User: The target is a nucleotide-binding universal stress protein of the UspA family, from Mucilaginibacter.

Target sequence: MKTLLIPTDFTQQSIQSIPVLARQYYPQQINIVLVHMLKITDNISELLMLSRRSVEYRHIPDNFYKRCTELERKHSHLINKIAITFFYGSTVAVFNNFLEANEVDAIVMPHDNYQLLFKNSIDPEILIGKSKIEVIAKPETQGIMADIVIEDFELTEEHH

Starting minibinder sequence: SAEIERQIQEIGRMLRGNPRAAKRFKNIIMGVALEKAVKMDEAGETRSPRGREIYDRFVAVGAAANKAEISDVDRLLDLFRALVAAFKEA

Co-folded model of the target and the binder:
Amino acid sequence: MKTLLIPTDFTQQSIQSIPVLARQYYPQQINIVLVHMLKITDNISELLMLSRRSVEYRHIPDNFYKRCTELERKHSHLINKIAITFFYGSTVAVFNNFLEANEVDAIVMPHDNYQLLFKNSIDPEILIGKSKIEVIAKPETQGIMADIVIEDFELTEEHH
Amino acid sequence: SAEIERQIQEIGRMLRGNPRAAKRFKNIIMGVALEKAVKMDEAGETRSPRGREIYDRFVAVGAAANKAEISDVDRLLDLFRALVAAFKEA
């Protein structure tokens, strides 16, 4: 079972391509790890404060969780699980360790106009570009204009 | 220090029964430890025996955090204590 890492800014745009991507792995289900990347401090006092707070999780809109749950249910034959997480670090070495820990097989480039939501947010393209793992082009450049038209209401064999 | 330990105990109370918070804490320990190790190596600090010893401590904390179960809060707190101790020696 394959795991795809997808950078998210918690917008619909960051998850709208998941069913199309998942269909490419049929008949296997896939796991999705949605990640927002944060630079981290090496100051002990700041680390203690960061460790006692989870403010970044509180910025995830409730409707984003709902949409992820709906994708899991609607496409249960294609999608095993959608997980939402944060990456803490700034180096490719730490990112590679994160990829291994989450058993990531491929990384999707972030969508156009990706939003850096926090002061310490990192542009994911910087780390992805240095990764050895397979990189899937952003949805806008994969030549999915035909898929966009099809996806409008005429979804394929998934019984819609 | 006693204040740091007091704050670590507060973190422990927050993590018990909260798997999302525990996973976040695990990810923070792992990220901070490994990033410090990488920065030490890039700065040439691993060329001395003492610098190598400190580097190995950060690598060990990061590797142990990667393997730790999020349900084992005491383990996660011990790894955080090891992380703080390694920073004090660096």
């Amino acid at each position: 079972m394959k795991t795809l890492l997808i950078p998210t800014d918690f917008t619909q745009q960051s998850i709208q391509s998941i069913p199309v991507l998942a269909r490419q792995y049929y008949p296997q289900q896939i796991n999705i790890v949605l990640v927002h990347m944060l630079k981290i401090t090496d100051n002990i006092s700041e680390l203690l404060m960061l460790s006692r707070r989870s403010v970044e999780y509180r910025h995830i809109p409730d409707n984003f969780y709902k949409r992820c749950t709906e994708l899991e249910r609607k496409h249960s034959h294609l999608i095993n699980k959608i997980a939402i997480t944060f990456f803490y670090g700034s180096t490719v070495a730490v990112f590679n360790n994160f990829l291994e820990a989450n058993e990531v097989d491929a990384i999707v480039m972030p969508h156009d106009n990706y939003q850096l939501l926090f002061k310490n947010s990192i542009d994911p393209e910087i780390l992805i570009g240095k990764s050895k793992i397979e990189v899937i082009a952003k949805p806008e450049t994969q030549g999915i204009m035909a898929d966009i038209v099809i996806e409008d209401f005429e979804l394929t064999e998934e019984h819609h | 220090s006693a204040e740091i330990e007091r704050q670590i105990q507060e973190i422990g109370r927050m993590l018990r029964g909260n798997p999302r918070a525990a996973k976040r804490f695990k990810n923070i320990i792992m990220g901070v430890a490994l990033e410090k190790a990488v920065k030490m190596d890039e700065a040439g600090e691993t060329r001395s025996p003492r610098g190598r010893e400190i580097y190995d401590r950060f690598v060990a904390v990061g590797a142990a955090a990667n393997k730790a179960e999020i349900s084992d809060v005491d383990r996660l707190l011990d790894l955080f204590r090891a992380l703080v101790a390694a920073f004090k020696e660096a």

Reply: Every structure and effect described here comes from a computed prediction of the interface, and none is measured.

User: If p.Leu34Val/p.Glu35Lys were the only difference from the starting binder, would binding remain the same?

Reply: No, predicted binding would fall sharply. In the starting binder's second helix, Leu34 rests against target Asn97, while Glu35 meets the target loop at Gly89 and hydrogen-bonds to Ser90. The variant has no reliable pose, so its contacts are unknown. A lysine side chain cannot accept hydrogen bonds as glutamate does, which may matter, but the two substitutions are not separated.

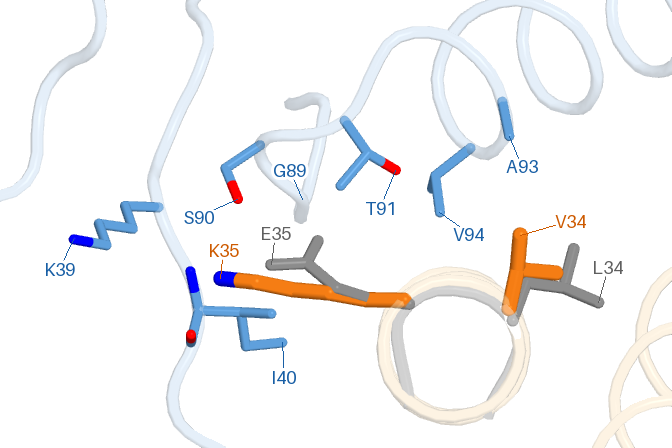
Binder p.Leu34Val/p.Glu35Lys laid onto the starting pose, with old side chains gray, new ones orange and target residues, including Gly89, Ser90 and Thr91, blue. Only one of the repeated predictions is pictured each time, with dashes for its possible hydrogen bonds; some don't hold up in repeat predictions, and the text doesn't count them.

User: Tell me what p.Phe87Leu does to affinity for the target.

Reply: It greatly raises predicted affinity, and this variant becomes the current lead. In the binder's fourth helix, Phe87 touches target Asp42 and Ile44, whereas leucine here keeps only Ile44. Binder Lys36 gains a salt bridge to target Asp42, and binder Lys88 reaches target Ile44. The smaller hydrophobic side chain may let these neighbours settle closer.

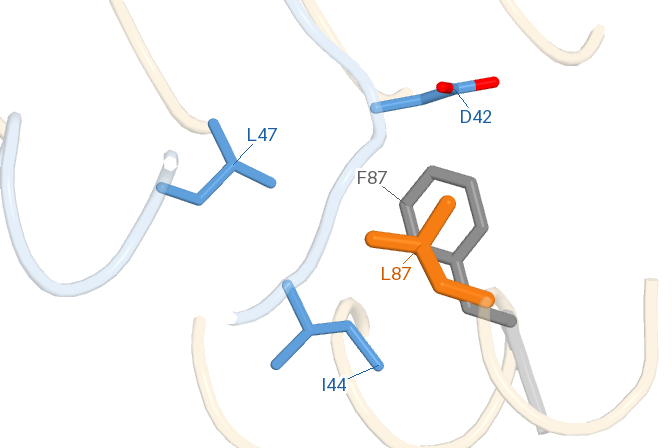
Binder p.Phe87Leu beside target Asp42, Ile44 and Leu47.

User: Would p.Gly31Val/p.Glu35Asn be considered an affinity-maturing change?

Reply: No, it erodes modelled affinity. Valine adds packing against target Tyr88 and Val94, which binder Gly31 only grazes. However, binder Asn35 loses the glutamate's hydrogen bonds to target Ser90, and binder Arg20 and Asn27 lose contact with target Tyr65 and Tyr88, respectively. These losses plausibly outweigh the added packing.

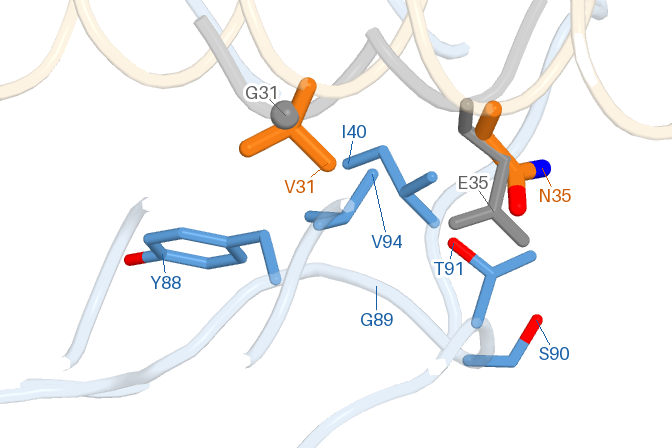
Binder p.Gly31Val/p.Glu35Asn near target Tyr88, Ser90 and Val94.

User: Does p.Arg24Lys weaken the interaction between the binder and the target?

Reply: No, the predicted interaction is essentially unaffected, and the current lead keeps arginine. At this second-helix position, both side chains form a salt bridge with target Glu56 and hydrogen-bond to the backbone of target Leu50 and Arg53. Some packing shifts, but one long, positive side chain appears able to replace the other.

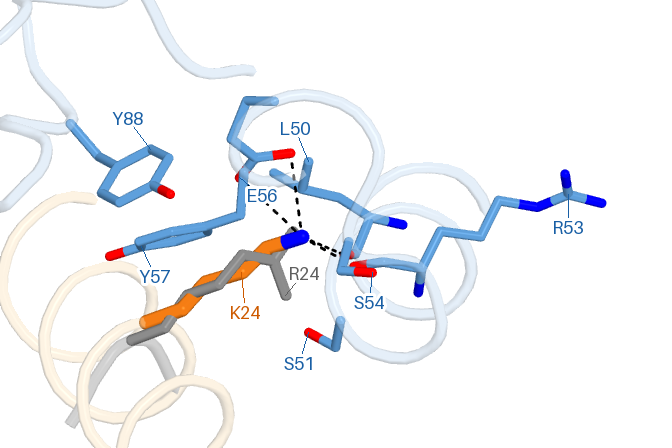
Binder p.Arg24Lys among target Leu50, Arg53, Glu56 and Tyr88.

User: If p.Ile11Phe/p.Lys88Ile were the only difference from the current lead, would binding remain the same?

Reply: No, it is predicted to decrease steeply. Position 11, in the binder's first helix, still meets target Ser51 and Arg52, and position 88 still meets target Ile44. Binder Met14 loses target Arg52, while binder Ile28 gains target Ile40. The ring may crowd the first helix, but these contacts do not clearly explain so large a drop.

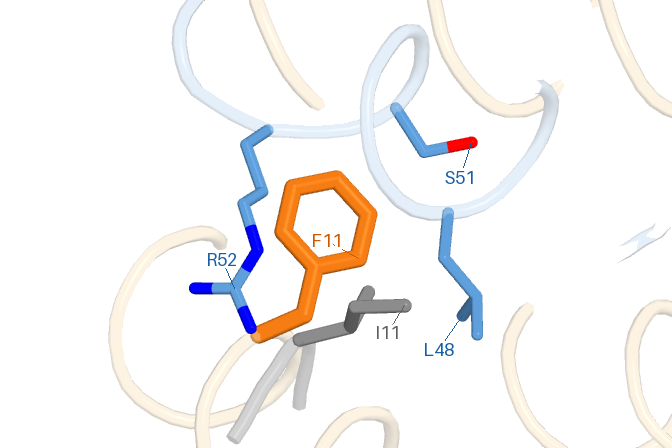
Binder p.Ile11Phe beside target Leu48, Ser51 and Arg52.

User: What does p.Gln7Thr do to affinity?

Reply: It lowers predicted affinity. Gln7, in the binder's first helix, lies against target Leu48 and hydrogen-bonds to target Arg52. Threonine touches both but makes no such bond, probably because its hydroxyl sits too near the backbone to reach.

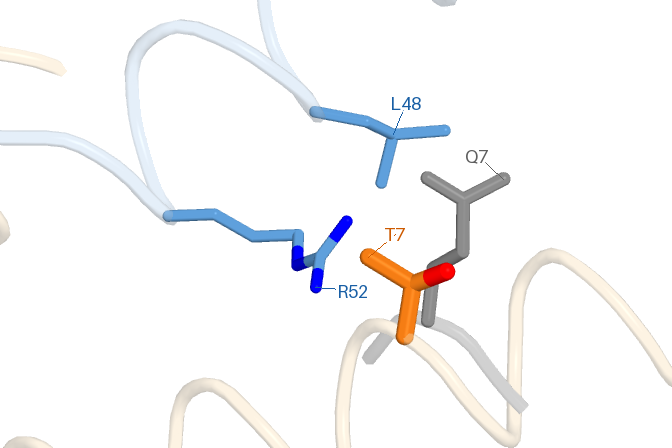
Binder p.Gln7Thr with target Leu48 and Arg52.

User: Would p.Leu15Ile/p.Val32Ala count as affinity-maturing?

Reply: Yes, it matures predicted affinity, and both substitutions join p.Phe87Leu in the current lead. Binder position 15 has no lasting target contact in either form. In the second helix, Val32 touches target Ile40 and Leu47; alanine keeps Leu47, and binder Glu35 now meets Ile40. A smaller residue may give that target loop room, though an internal effect of Ile15 is also possible.

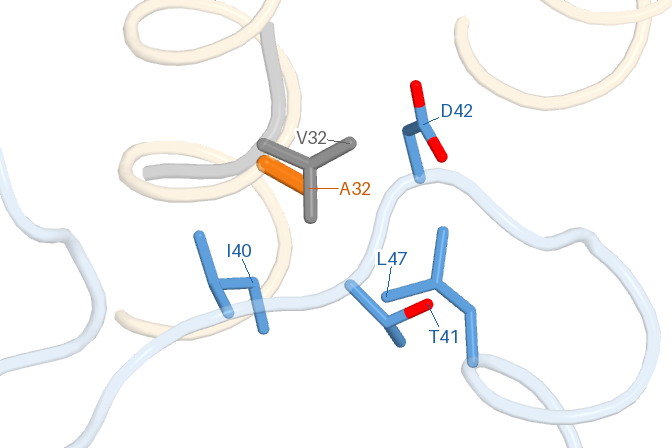
Binder p.Val32Ala near target Ile40, Asp42 and Leu47.

User: Does p.Phe25Asp/p.Lys88Arg weaken the interaction?

Reply: Yes, it severely weakens the modelled interaction. In the current lead, Phe25 of the second helix covers target Ser51, and Lys88 touches target Ile44. The variant cannot be placed with confidence. Since lysine to arginine is conservative, putting a charge in place of a hydrophobic ring is the likelier cause, although it is not tested alone.

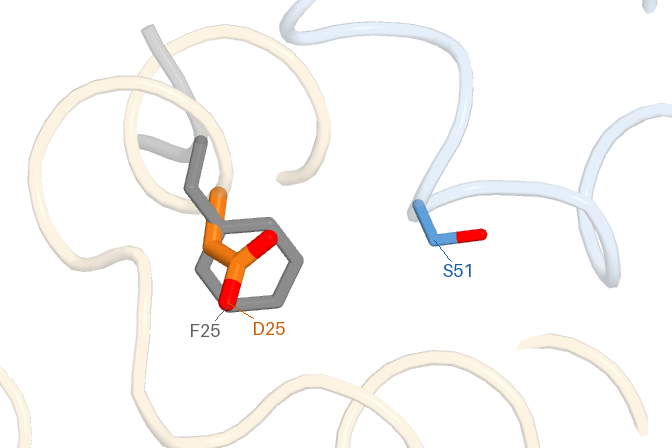
Binder p.Phe25Asp beside target Ser51.

User: With p.Asn27Glu/p.Ile29Leu as the only difference, would binding stay the same?

Reply: No, it would be expected to decrease. Binder Asn27 reaches from the second helix to a target strand, hydrogen-bonding to Thr85 and the Phe86 backbone and leaning on Tyr88. Glutamate only skims these residues, perhaps because it lacks the amide's hydrogen-bond donor. Binder Arg20 also loses target Tyr65, while position 29 makes no consistent target contact either way.

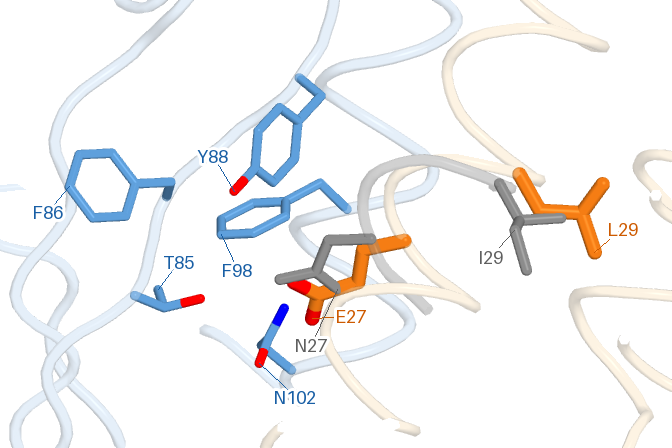
Binder p.Asn27Glu/p.Ile29Leu with target Thr85, Phe86 and Tyr88.

User: Tell me what p.Arg24Asn/p.Lys67Gln does to affinity.

Reply: It leaves predicted affinity about unchanged, and neither substitution is kept. Binder Asn24 gives up the arginine's backbone hydrogen bonds and its salt bridge to target Glu56, but still hydrogen-bonds to target Tyr88 and now touches Ser54 and Phe86. Position 67, in the binder's third helix, makes no regular target contact. The salt bridge therefore seems dispensable.

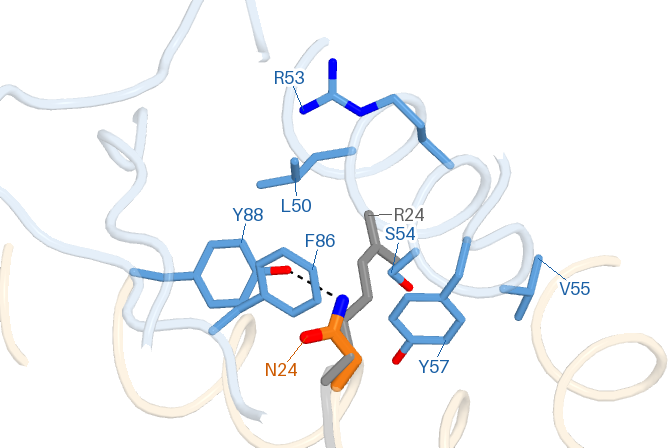
Binder p.Arg24Asn among target Ser54, Phe86 and Tyr88.

User: Is p.Ile28Trp/p.Lys88Gly an affinity-maturing change?

Reply: No, it erodes computed affinity heavily. Ile28, in the binder's second helix, fits against target Leu50 and Tyr88, and binder Lys88 lies on target Ile44. No dependable pose emerges for the variant. Tryptophan may be too bulky, while glycine removes a contacting side chain and can destabilize a helix, so either could contribute.

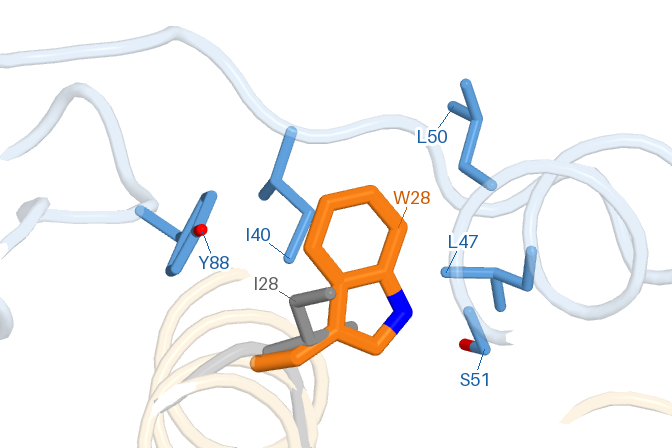
Binder p.Ile28Trp near target Leu47, Leu50 and Tyr88.

User: Does p.Ile4Leu/p.Ile28Phe weaken the interaction?

Reply: Yes, the predicted interaction is much weaker. Position 4, in the binder's first helix, keeps its contact with target Leu48. Binder Phe28 adds target Ile40, Leu47 and Ser51 to the isoleucine's partners, but binder Ala32 loses Leu47, and binder Arg24 loses its bond to the target Arg53 backbone. Together with the tryptophan variant, this suggests that a ring at 28 displaces its neighbours.

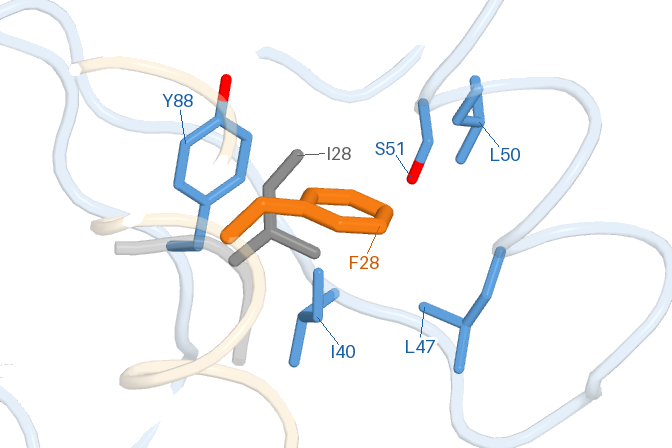
Binder p.Ile28Phe among target Ile40, Leu47, Leu50, Ser51 and Tyr88.

User: If p.Glu35Tyr were the only difference from the current lead, would binding remain the same?

Reply: No, modelled binding would drop sharply. In the current lead, Glu35 hydrogen-bonds to the backbones and side chains of target Ser90 and Thr91. Tyrosine touches target Ile40 and Thr91 but forms none of those bonds, and binder Ile4 loses target Leu48. The loop appears to favor a carboxylate, which can accept several hydrogen bonds at once.

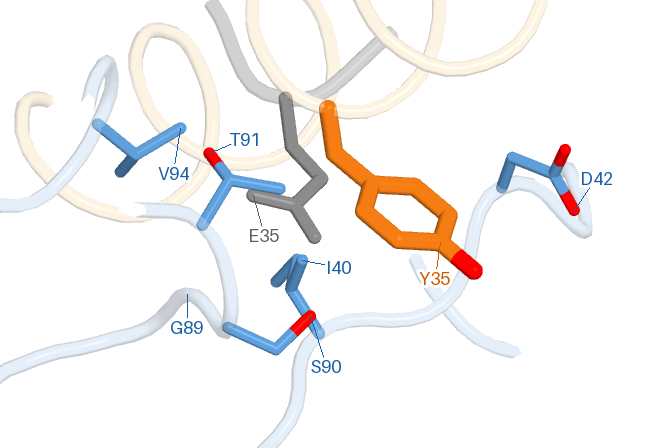
Binder p.Glu35Tyr beside target Ile40, Ser90 and Thr91.

User: What does p.Gln7Glu do to affinity for the target?

Reply: It leaves expected affinity much the same, so the binder keeps Gln7. Glutamate preserves the contacts with target Leu48 and Arg52 and turns the hydrogen bond to Arg52 into a salt bridge. The two side chains have similar reach, which may matter more here than charge.

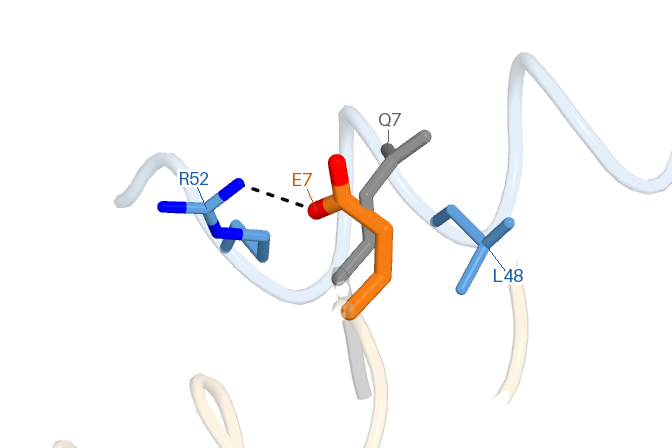
Binder p.Gln7Glu with target Leu48 and Arg52.

User: Would p.Gln7Asp/p.Asn27Val be considered affinity-maturing?

Reply: No, it erodes predicted affinity. Binder Asp7 forms a salt bridge with target Arg52, but this shorter side chain misses target Leu48. Binder Val27 still touches target Tyr88 but cannot make the asparagine's hydrogen bonds to target Thr85 and Phe86. Either loss could account for the decline.

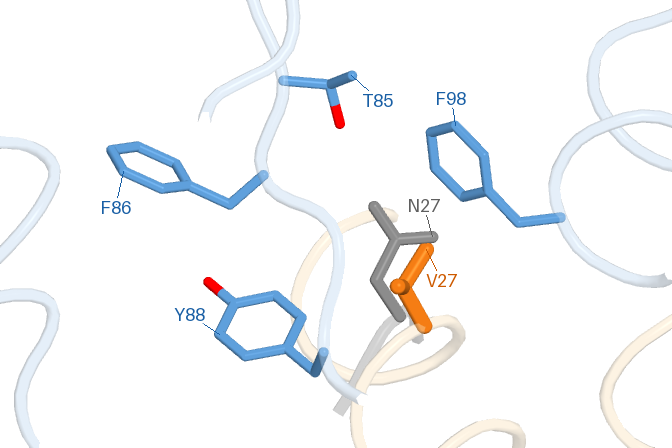
Binder p.Asn27Val near target Thr85, Phe86 and Tyr88.

User: Does p.Asn27Gln/p.Met30Val weaken the interaction?

Reply: No, the modelled interaction tightens, and both substitutions enter the current lead. Binder Gln27 loses the bond to target Thr85 but retains the Phe86 backbone bond and the Tyr88 contact. Binder Met30 only brushes target Asn97 and Phe98, and valine brushes just Asn97. Binder Glu35 gains packing against target Thr91, but the contacts do not readily explain the improvement or assign it to one substitution.

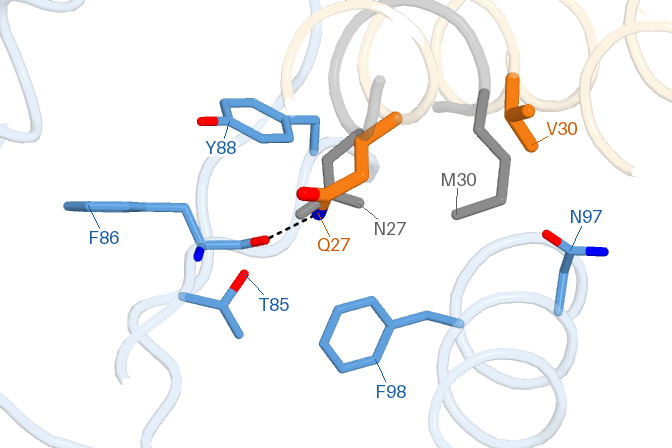
Binder p.Asn27Gln/p.Met30Val with target Phe86, Tyr88, Asn97 and Phe98.

User: If p.Ala32Glu were the only change, would binding remain the same?

Reply: No, predicted binding would decrease greatly. Both side chains touch target Leu47, and binder Arg24 even regains packing on target Tyr88, so lost contacts are not the explanation. More plausibly, a larger, charged side chain is costly to bury against this hydrophobic patch.

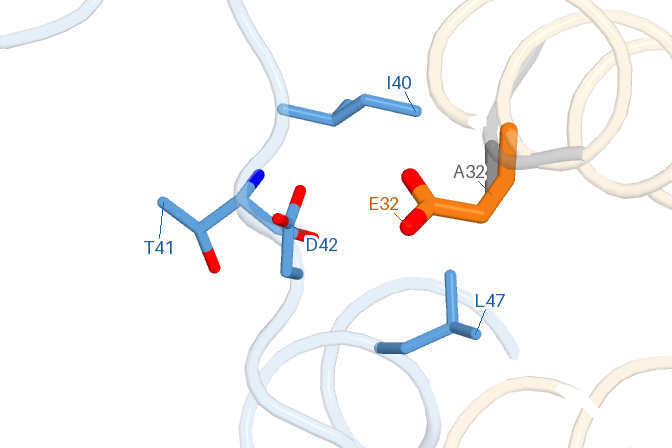
Binder p.Ala32Glu near target Ile40, Asp42 and Leu47.

User: Tell me what p.Leu34Met/p.Lys88Trp does to affinity.

Reply: It leaves computed affinity essentially unchanged, and the current lead stands. Binder Met34 keeps the leucine's contact with target Asn97 and adds Val94, while binder Trp88 rests on target Ile44 as lysine does. Both positions seem to accommodate these side chains without a net benefit.

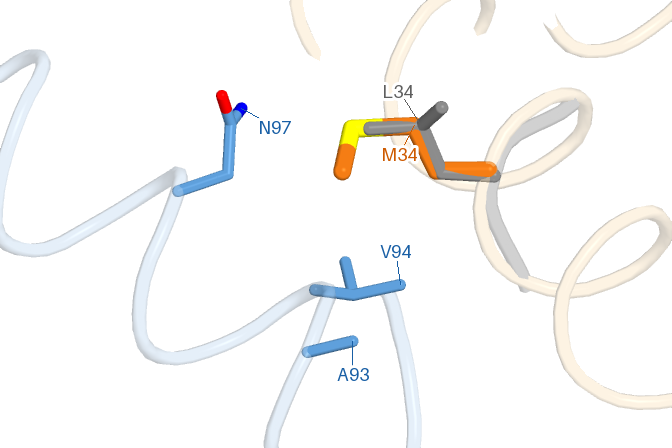
Binder p.Leu34Met beside target Ala93, Val94 and Asn97.

User: Which design comes out best overall?

Reply: The binder carrying p.Leu15Ile/p.Asn27Gln/p.Met30Val/p.Val32Ala/p.Phe87Leu does. It is predicted to bind far better than the starting binder, and its interface is modelled with confidence.

Its sequence is: SAEIERQIQEIGRMIRGNPRAAKRFKQIIVGAALEKAVKMDEAGETRSPRGREIYDRFVAVGAAANKAEISDVDRLLDLFRALVAALKEA

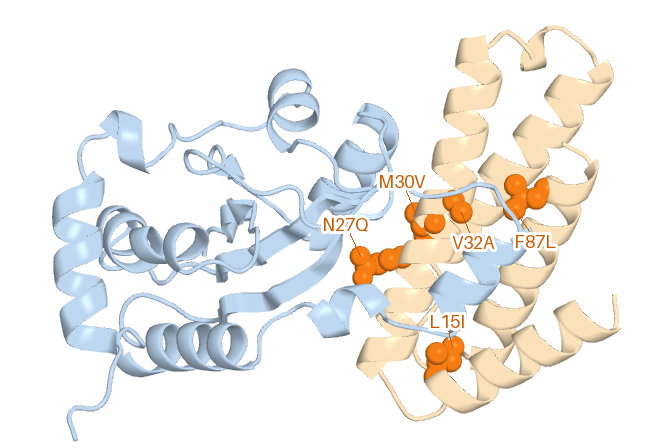
The whole final complex, with the target pale blue, the binder pale orange and side chains that differ from the start as orange spheres.

User: What does this target want from a binder?

Reply: The predictions favor compact hydrophobic packing along the target helix bearing Ile44, Leu47, Leu48, Leu50 and Ser51. The binder supplies it through Ile4, Ile11, Phe25, Ile28, Ala32, Phe80, Val84 and Leu87, although positions 80 and 84 are never varied. Leucine is strongly preferred to phenylalanine at 87, and a small, uncharged residue appears to suit 32.

Around that patch, they favor well-placed polar groups on the binder: glutamate at 35 for the target's Ser90 and Thr91 loop, an amide at 27 for the target's Phe86 backbone, and glutamine or glutamate at 7 to span target Leu48 and Arg52. Binder position 24 is more permissive, tolerating lysine or asparagine, and methionine at 34 is tolerated together with tryptophan at 88.

The predictions argue most directly against tyrosine at 35, glutamate at 32 and, less strongly, threonine at 7. From paired substitutions, and so with less certainty, they also disfavor lysine or asparagine at 35, aspartate at 25, loss of the amide at 27, and aromatic rings at 11 or 28, even where a ring touches more of the target.